# Designing a minibinder against an addiction-system toxin

The starting design is an 85-residue helical minibinder that rests its third helix on the target, the toxin of an addiction system from Gammaproteobacteria.

Target: MSNLSALVGAVLFAWLPEDEHPHQPGPKYRPVLVIDADPEGKRVCLAYGTSQRVDQNGKGEITFRKDEINGLTKDTKFCLGKTKWVPVAPEYLSKTKTAGGLTVLGMTPRNRTDDLVDRLEEVADL

Starting design: QFLSGLSPDELRDYLQALMKRLRELAKKVDGEEDKEELKEFVRDVEEILESLEEGSHSVRLRFQFMAPFILKAIAKLKEELEEEQ

Backbone model:
């Protein structure tokens, strides 16, 4: 199991691409959930996170409270159908976009795994 | 997906090898809490193997999210054993 696979289930910050420009870093450094990894391609699959409407969960959405994940400062909802594969590179994963490491906030809790899997299956083609 | 590249037989072999690693590590660690944690992971992997044999479609995904916890525990406990030497 590679080091990238150990990031599956982690919450971190990223310049998540927008649908309009899916192959370049996005304009906001936002919380994301790592739902998959491609170690050979050096990429991770990131699901969109938001602190808004965290009590309004639709299909494929899951909320973690700030006390469930060590580094979260706000309750955060992840939209598991809104994903992008991104290179593991500073342009996508570093606050400065030019250098520095990942900002990993923490792991989704072990006891939430069944719920997370159920929500991912609702959006099926991950 | 990392695990999606394995055939069902390859996934079975991987899970069986992982259980063997966990059982062997459980024999070597001194702490009762650490032994119980490793035995609980063995039971978790056994459950995944049973689900795989039953044809459950969520097996790969469930293991994908569980594996980081197992591998982190293995790495931590192996490091502690090295420090005791």
């Amino acid at each position: 199991m590679s080091n990238l696979s150990a990031l599956v289930g982690a919450v971190l910050f990223a310049w998540l691409p927008e649908d309009e420009h899916p192959h370049q870093p996005g304009p906001k450094y936002r919380p994301v959930l790592v739902i998959d990894a491609d170690p050979e391609g050096k990429r991770v699959c990131l699901a969109y996170g938001t602190s808004q409407r965290v009590d309004q969960n639709g299909k494929g959405e899951i909320t973690f409270r700030k006390d469930e994940i060590n580094g979260l400062t706000k309750d955060t909802k992840f939209c598991l159908g809104k994903t992008k594969w991104v290179p593991v590179a500073p342009e996508y994963l570093s606050k400065t976009k030019t250098a520095g490491g990942l900002t990993v906030l923490g792991m989704t809790p072990r006891n939430r795994t069944d719920d997370l899997v159920d929500r991912l299956e609702e959006v099926a083609d991950l | 997906q990392f695990l999606s590249g394995l055939s069902p037989d390859e996934l079975r072999d991987y899970l069986q090898a992982l259980m063997k690693r966990l059982r062997e590590l459980a024999k070597k660690v001194d702490g009762e809490e650490d032994k119980e944690e490793l035995k609980e992971f063995v039971r978790d992997v056994e459950e995944i193997l049973e689900s795989l044999e039953e044809g459950s479609h969520s097996v790969r995904l469930r293991f994908q999210f569980m594996a980081p916890f197992i591998l982190k525990a293995i790495a931590k406990l192996k490091e502690e054993l090295e420090e005791e030497q």

On that helix, L61 and F65 cover a hydrophobic patch that includes target V8, L116, V117 and L120, and R62 pairs with target D114. Binder F41, D44 and F69 gather around target R110. Every structure and effect described here is computed, not measured. Each design is made from the running best and compared with it, and residues are the binder's unless marked as the target's.

1. Should we expect F2->P + E54->T + S58->A to change binding? Yes, it is predicted to improve. F2 only grazes target S5 and D36, whereas P2 rests on target D38. A58 settles against target E121, as does H57, and Q1 and S4 gain hydrogen bonds to target E40 and D36. Position 54 makes no lasting contact either way. Credit cannot be divided, and all three substitutions carry forward.

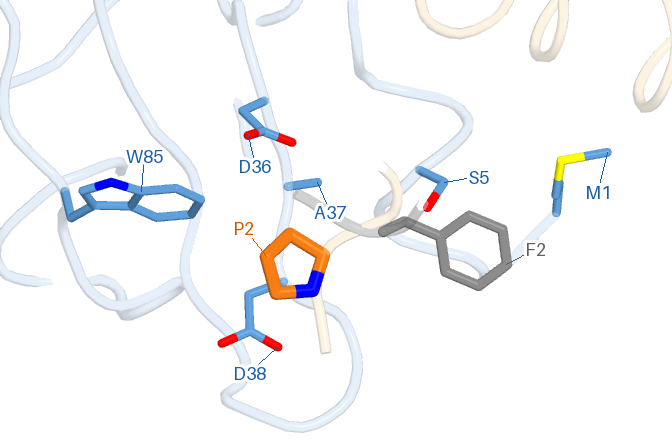
F2->P near target S5, D36, D38 and W85, with the old side chain gray, the new one orange and target residues blue. Each close-up shows one of several predicted models, with close polar atoms joined by dashes; the description keeps to bonds found in a majority of the models.

2. Is it true that F65->L + F69->Q leaves binding unaffected? No, predicted binding drops sharply. F65 ordinarily spans target V8, G9, I35, L116 and L120, while F69 lies against target R110. Without the two rings no reliable bound structure emerges, perhaps because too much nonpolar surface is lost.

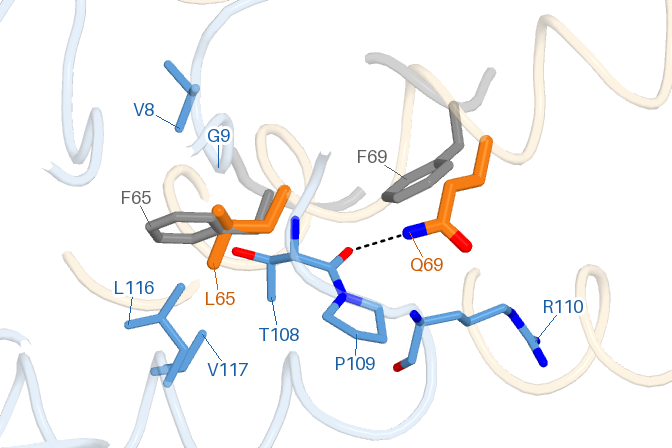
F65->L + F69->Q among target V8, G9, R110 and L116.

3. How is binding affected by D44->E + R62->K? Hardly at all, in the prediction. E44 keeps the salt bridge to target R110, and K62 keeps the one to target D114. Charge seems to matter more here than exact shape. The running best is unchanged.

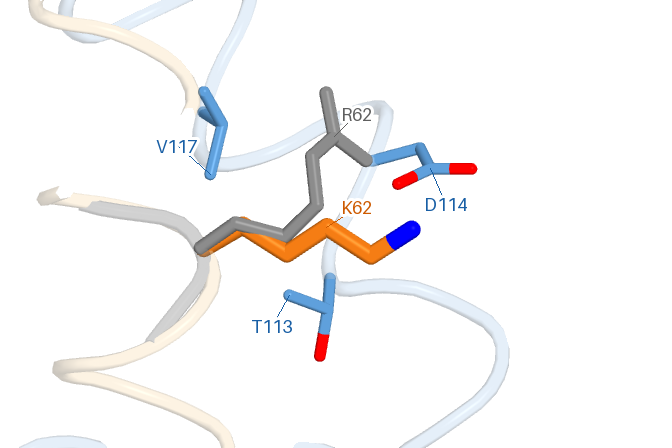
R62->K beside target T113, D114 and V117.

4. Does binding rise after Q1->P + K72->T? Yes, it is predicted to rise. P1 trades the backbone hydrogen bonds of Q1 with target D38 and E40 for packing on target E40. T72 brushes target A6, where lysine has no stable contact. Adjacent prolines may stiffen the N-terminus, though either substitution could be responsible. Both are kept.

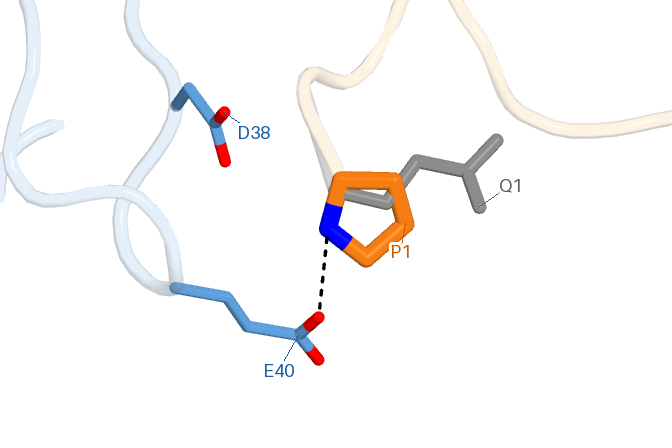
Q1->P next to target D38 and E40.

5. Would Y14->V + F65->L hurt the binder's grip? Yes, the modelled grip is much weaker, with no dependable placement on the target. Y14 has no regular target contact, so losing F65 from the hydrophobic patch is the more direct suspect. Shrinking Y14 could also disturb the binder's own fold.

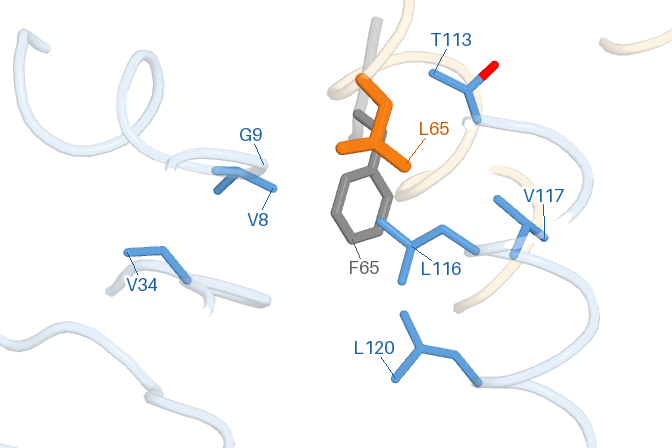
F65->L surrounded by target V8, G9, L116 and L120.

6. Should A67->V + P68->G leave binding intact, or change it? Change it, for the better, by prediction. V67 newly grazes target S5, and G68 only skims target A6, V8 and M107, against which proline packs. F65 loses target I35, but L3 and S4 gain backbone hydrogen bonds to target D36, and L3 another to target A37. Removing a mid-helix proline may let the binder seat better. This pair joins the running best.

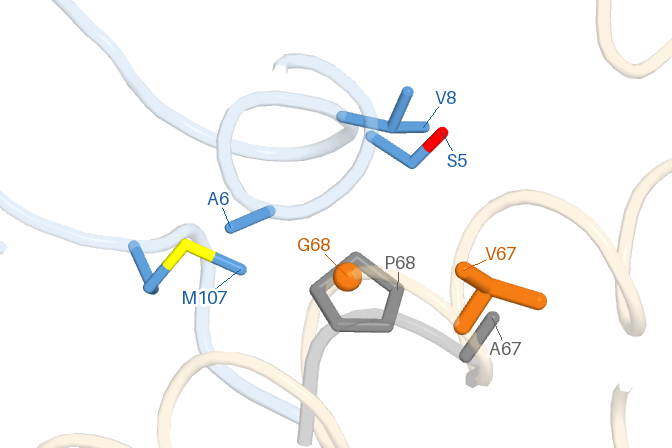
A67->V + P68->G facing target S5, A6, V8 and M107.

7. Is it true that L61->T makes no difference? No, computed binding falls steeply. Leucine reaches target V117, L120 and E121, but threonine retains only V117, and F65 loses target T113. A short, polar side chain apparently leaves too much of this target helix uncovered.

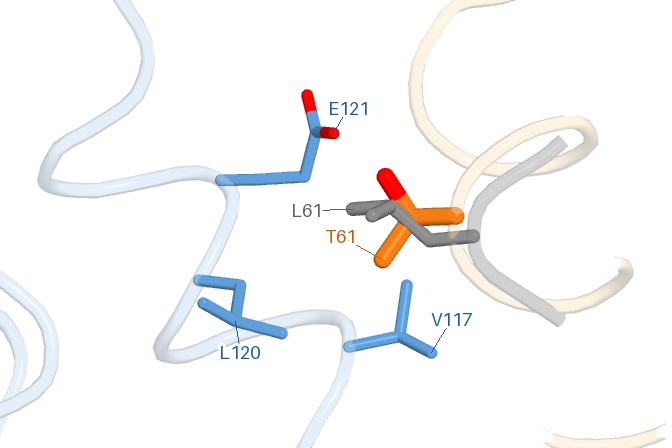
L61->T opposite target V117, L120 and E121.

8. How does binding respond to P2->A + L61->I + F65->D? Very badly, in the prediction, and no trustworthy complex forms. The substitutions alter P2's contact with target D38 and W85 and both main residues on the hydrophobic patch. Burying aspartate's charge there is probably costly, but its share is not isolated.

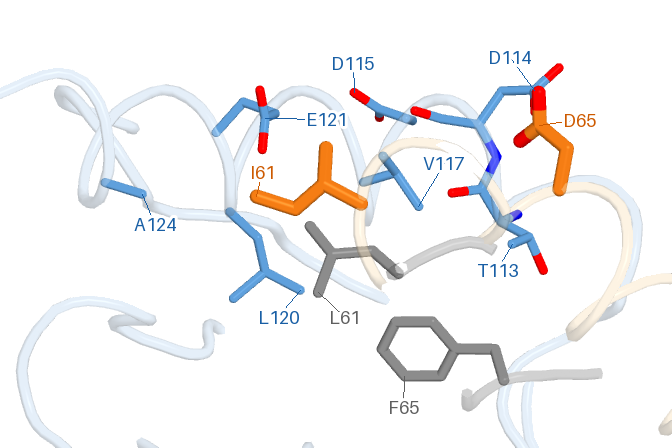
L61->I + F65->D, laid onto the earlier design's pose, near target T113, V117, L120 and E121.

9. Does L61->F raise binding? Yes, predicted binding goes up. Phenylalanine keeps target V117, L120 and E121 and extends to target A124. H57 shifts from target E121 to A124, and F65 lets go of target T113. Together with design 7, this suggests that position 61 rewards broad nonpolar coverage. F61 is carried forward.

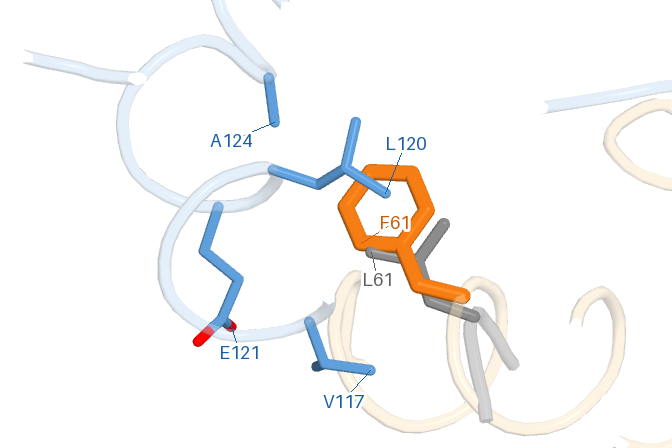
L61->F along target V117, L120, E121 and A124.

10. With F61 in place, would F65->L + F69->Q weaken the grip? Yes, the predicted loss is large. L65 touches target T113 and L116 but gives up V8, G9 and L120. Q69 hydrogen-bonds to target T113 instead of packing on M107, T108 and R110. The new polar contact seems a poor exchange for two rings.

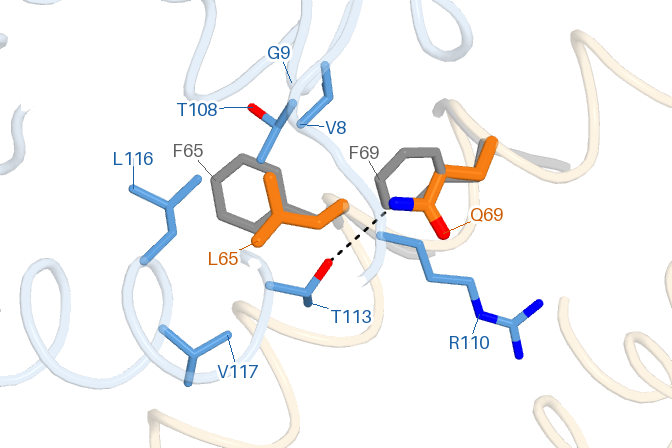
F65->L + F69->Q near target V8, R110, T113 and L116.

11. Should we expect G5->E + F65->L + F69->Q to change binding? No, it is predicted to stay about level. L65 sits as in design 10, while Q69 adds packing on target R110 and binder E40 forms a salt bridge with that arginine. Only G5->E separates the two designs, yet position 5 has no persistent target contact, so the contacts do not clearly explain the recovery. Nothing is adopted.

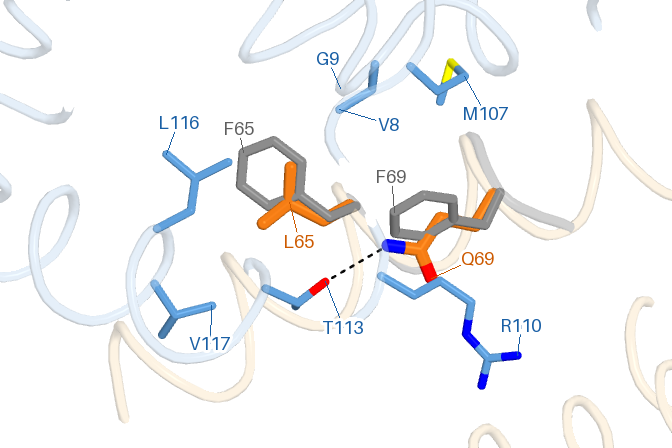
F65->L + F69->Q with target V8, M107, R110, T113 and L116.

12. Is binding indifferent to F61->L + Q64->N + G68->S? No, it is predicted to drop a long way. L61 no longer reaches target A124. N64 hydrogen-bonds to target D36 in place of Q64's bond to the backbone of target I35, and S68 bonds to the backbone of target V8. Meanwhile L3 and S4 lose their backbone bonds to target D36, and F41 leaves target R110. The new bonds may come at the expense of the original seating.

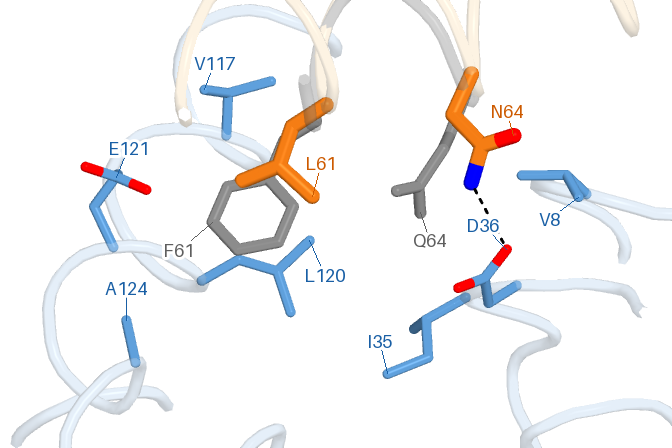
F61->L + Q64->N near target I35, D36, L120 and A124.

13. How is binding affected by E37->L + R62->K + F69->Q? Negatively, and by a wide predicted margin. Position 37 stays off the interface, and K62 still pairs with target D114. Q69 keeps target R110 and bonds to T113 but loses M107 and T108. F41 leaves target R110 and A58 leaves target E121. The salt bridge from binder E40 to target R110 reappears, so it alone cannot guarantee recovery. Losing F69 is a plausible but unproven cause.

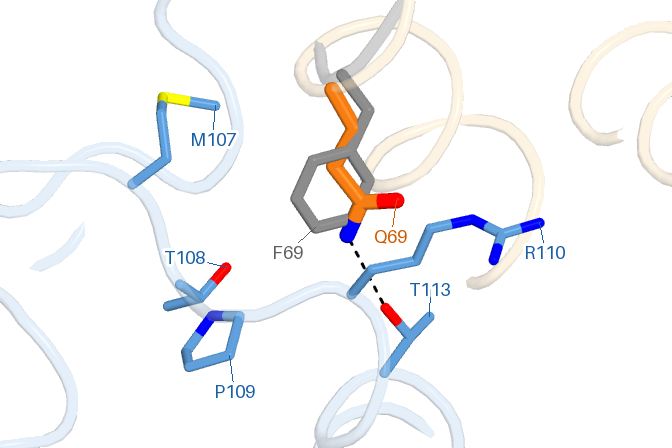
F69->Q beside target M107, T108, R110 and T113.

14. Does binding rise after F65->L alone? No, the prediction is far weaker, with no convincing bound arrangement. This isolates the ring that covers target V8, G9, L116 and L120. Leucine is hydrophobic too, so size and shape probably matter, although design 11 shows that the loss can be offset.

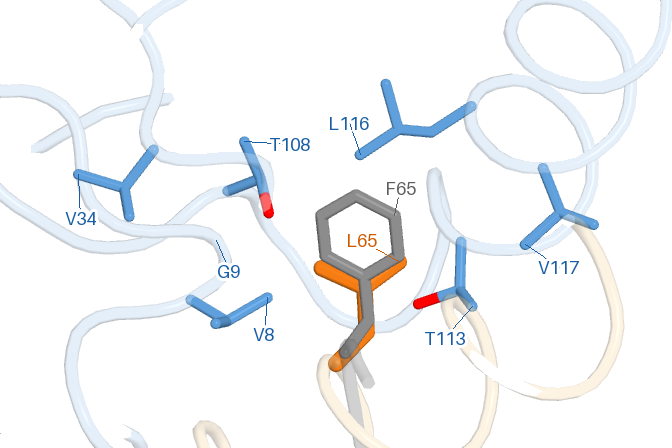
F65->L among target V8, G9, T113 and L116.

15. Would P1->H + L3->W + G68->I loosen the binder's hold? Yes, severely, according to a prediction that cannot place the binder with confidence. In the running best, P1 rests on target E40, L3's backbone bonds to target D36 and A37, and G68 lies close to target A6 and V8. Bulkier residues could crowd any of these sites.

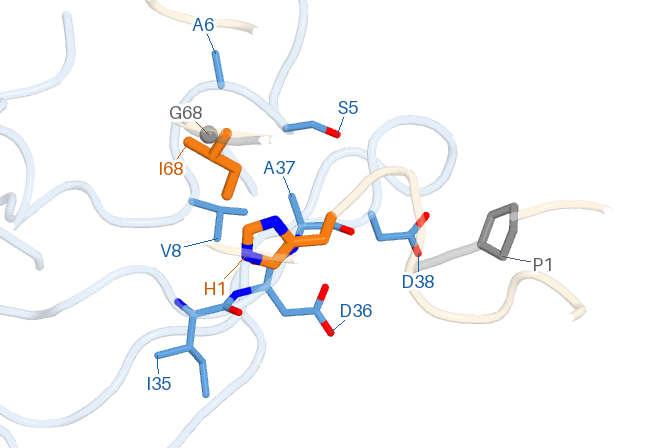
P1->H and G68->I, laid onto the earlier design's pose, near target A6, V8, D36 and D38.

16. Should P1->N + D44->E leave binding intact? No, it is expected to fall greatly, and no reliable complex appears. The substitutions affect the packing on target E40 and the salt bridge to target R110. Since E44 is tolerated in design 3, suspicion falls on losing P1, though that comparison involves a different background.

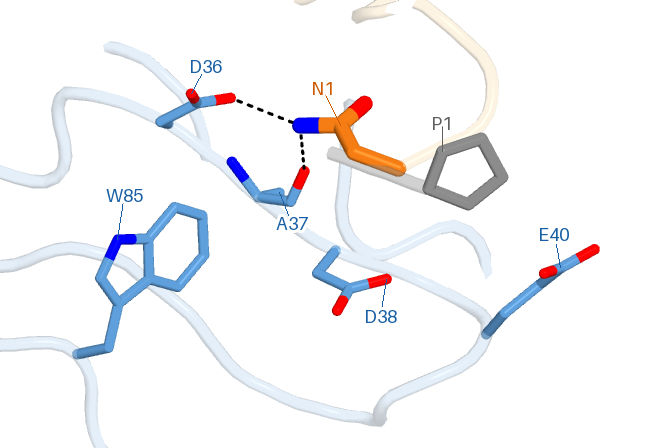
P1->N beside target D36, A37, D38 and E40.

The overall best is design 9, which carries F2->P + E54->T + S58->A + Q1->P + K72->T + A67->V + P68->G + L61->F. Its interface is modelled with confidence, and its predicted binding is far better than the starting design's.

Final design: PPLSGLSPDELRDYLQALMKRLRELAKKVDGEEDKEELKEFVRDVEEILESLETGSHAVRFRFQFMVGFILTAIAKLKEELEEEQ

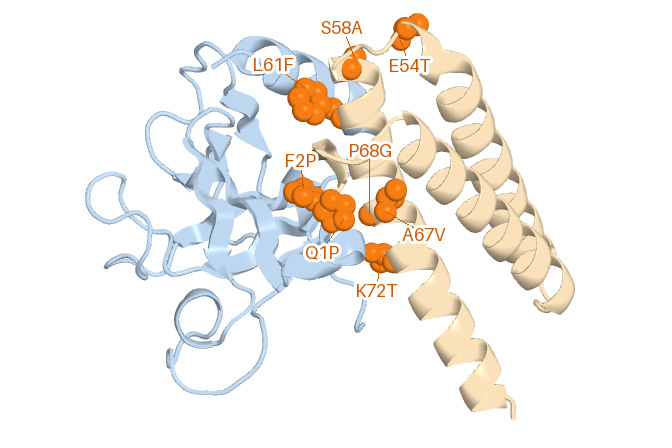
The final complex, with the target pale blue, the binder pale orange and side chains that differ from the start as orange spheres.

For this target, the predictions favor large aromatic side chains on the third helix: F61 over target V117, L120 and A124, and F65 over target V8, G9, L116 and L120. These two have the clearest evidence. F69, against target M107, T108 and R110, also looks worth keeping, though it is never changed alone.

Around this core, the favored designs have an acid at 44 for target R110, a base at 62 for target D114, and glutamine at 64 for the backbone of target I35. They also have small residues at 58 and 68, and an N-terminal proline pair followed by backbone hydrogen bonds to target D36 and A37. These preferences rest on combined substitutions and are less certain.

The predictions argue against smaller or polar residues at 61 and 65 and, more tentatively, against added bulk at 68, replacing the N-terminal prolines, or trading broad packing for an isolated hydrogen bond.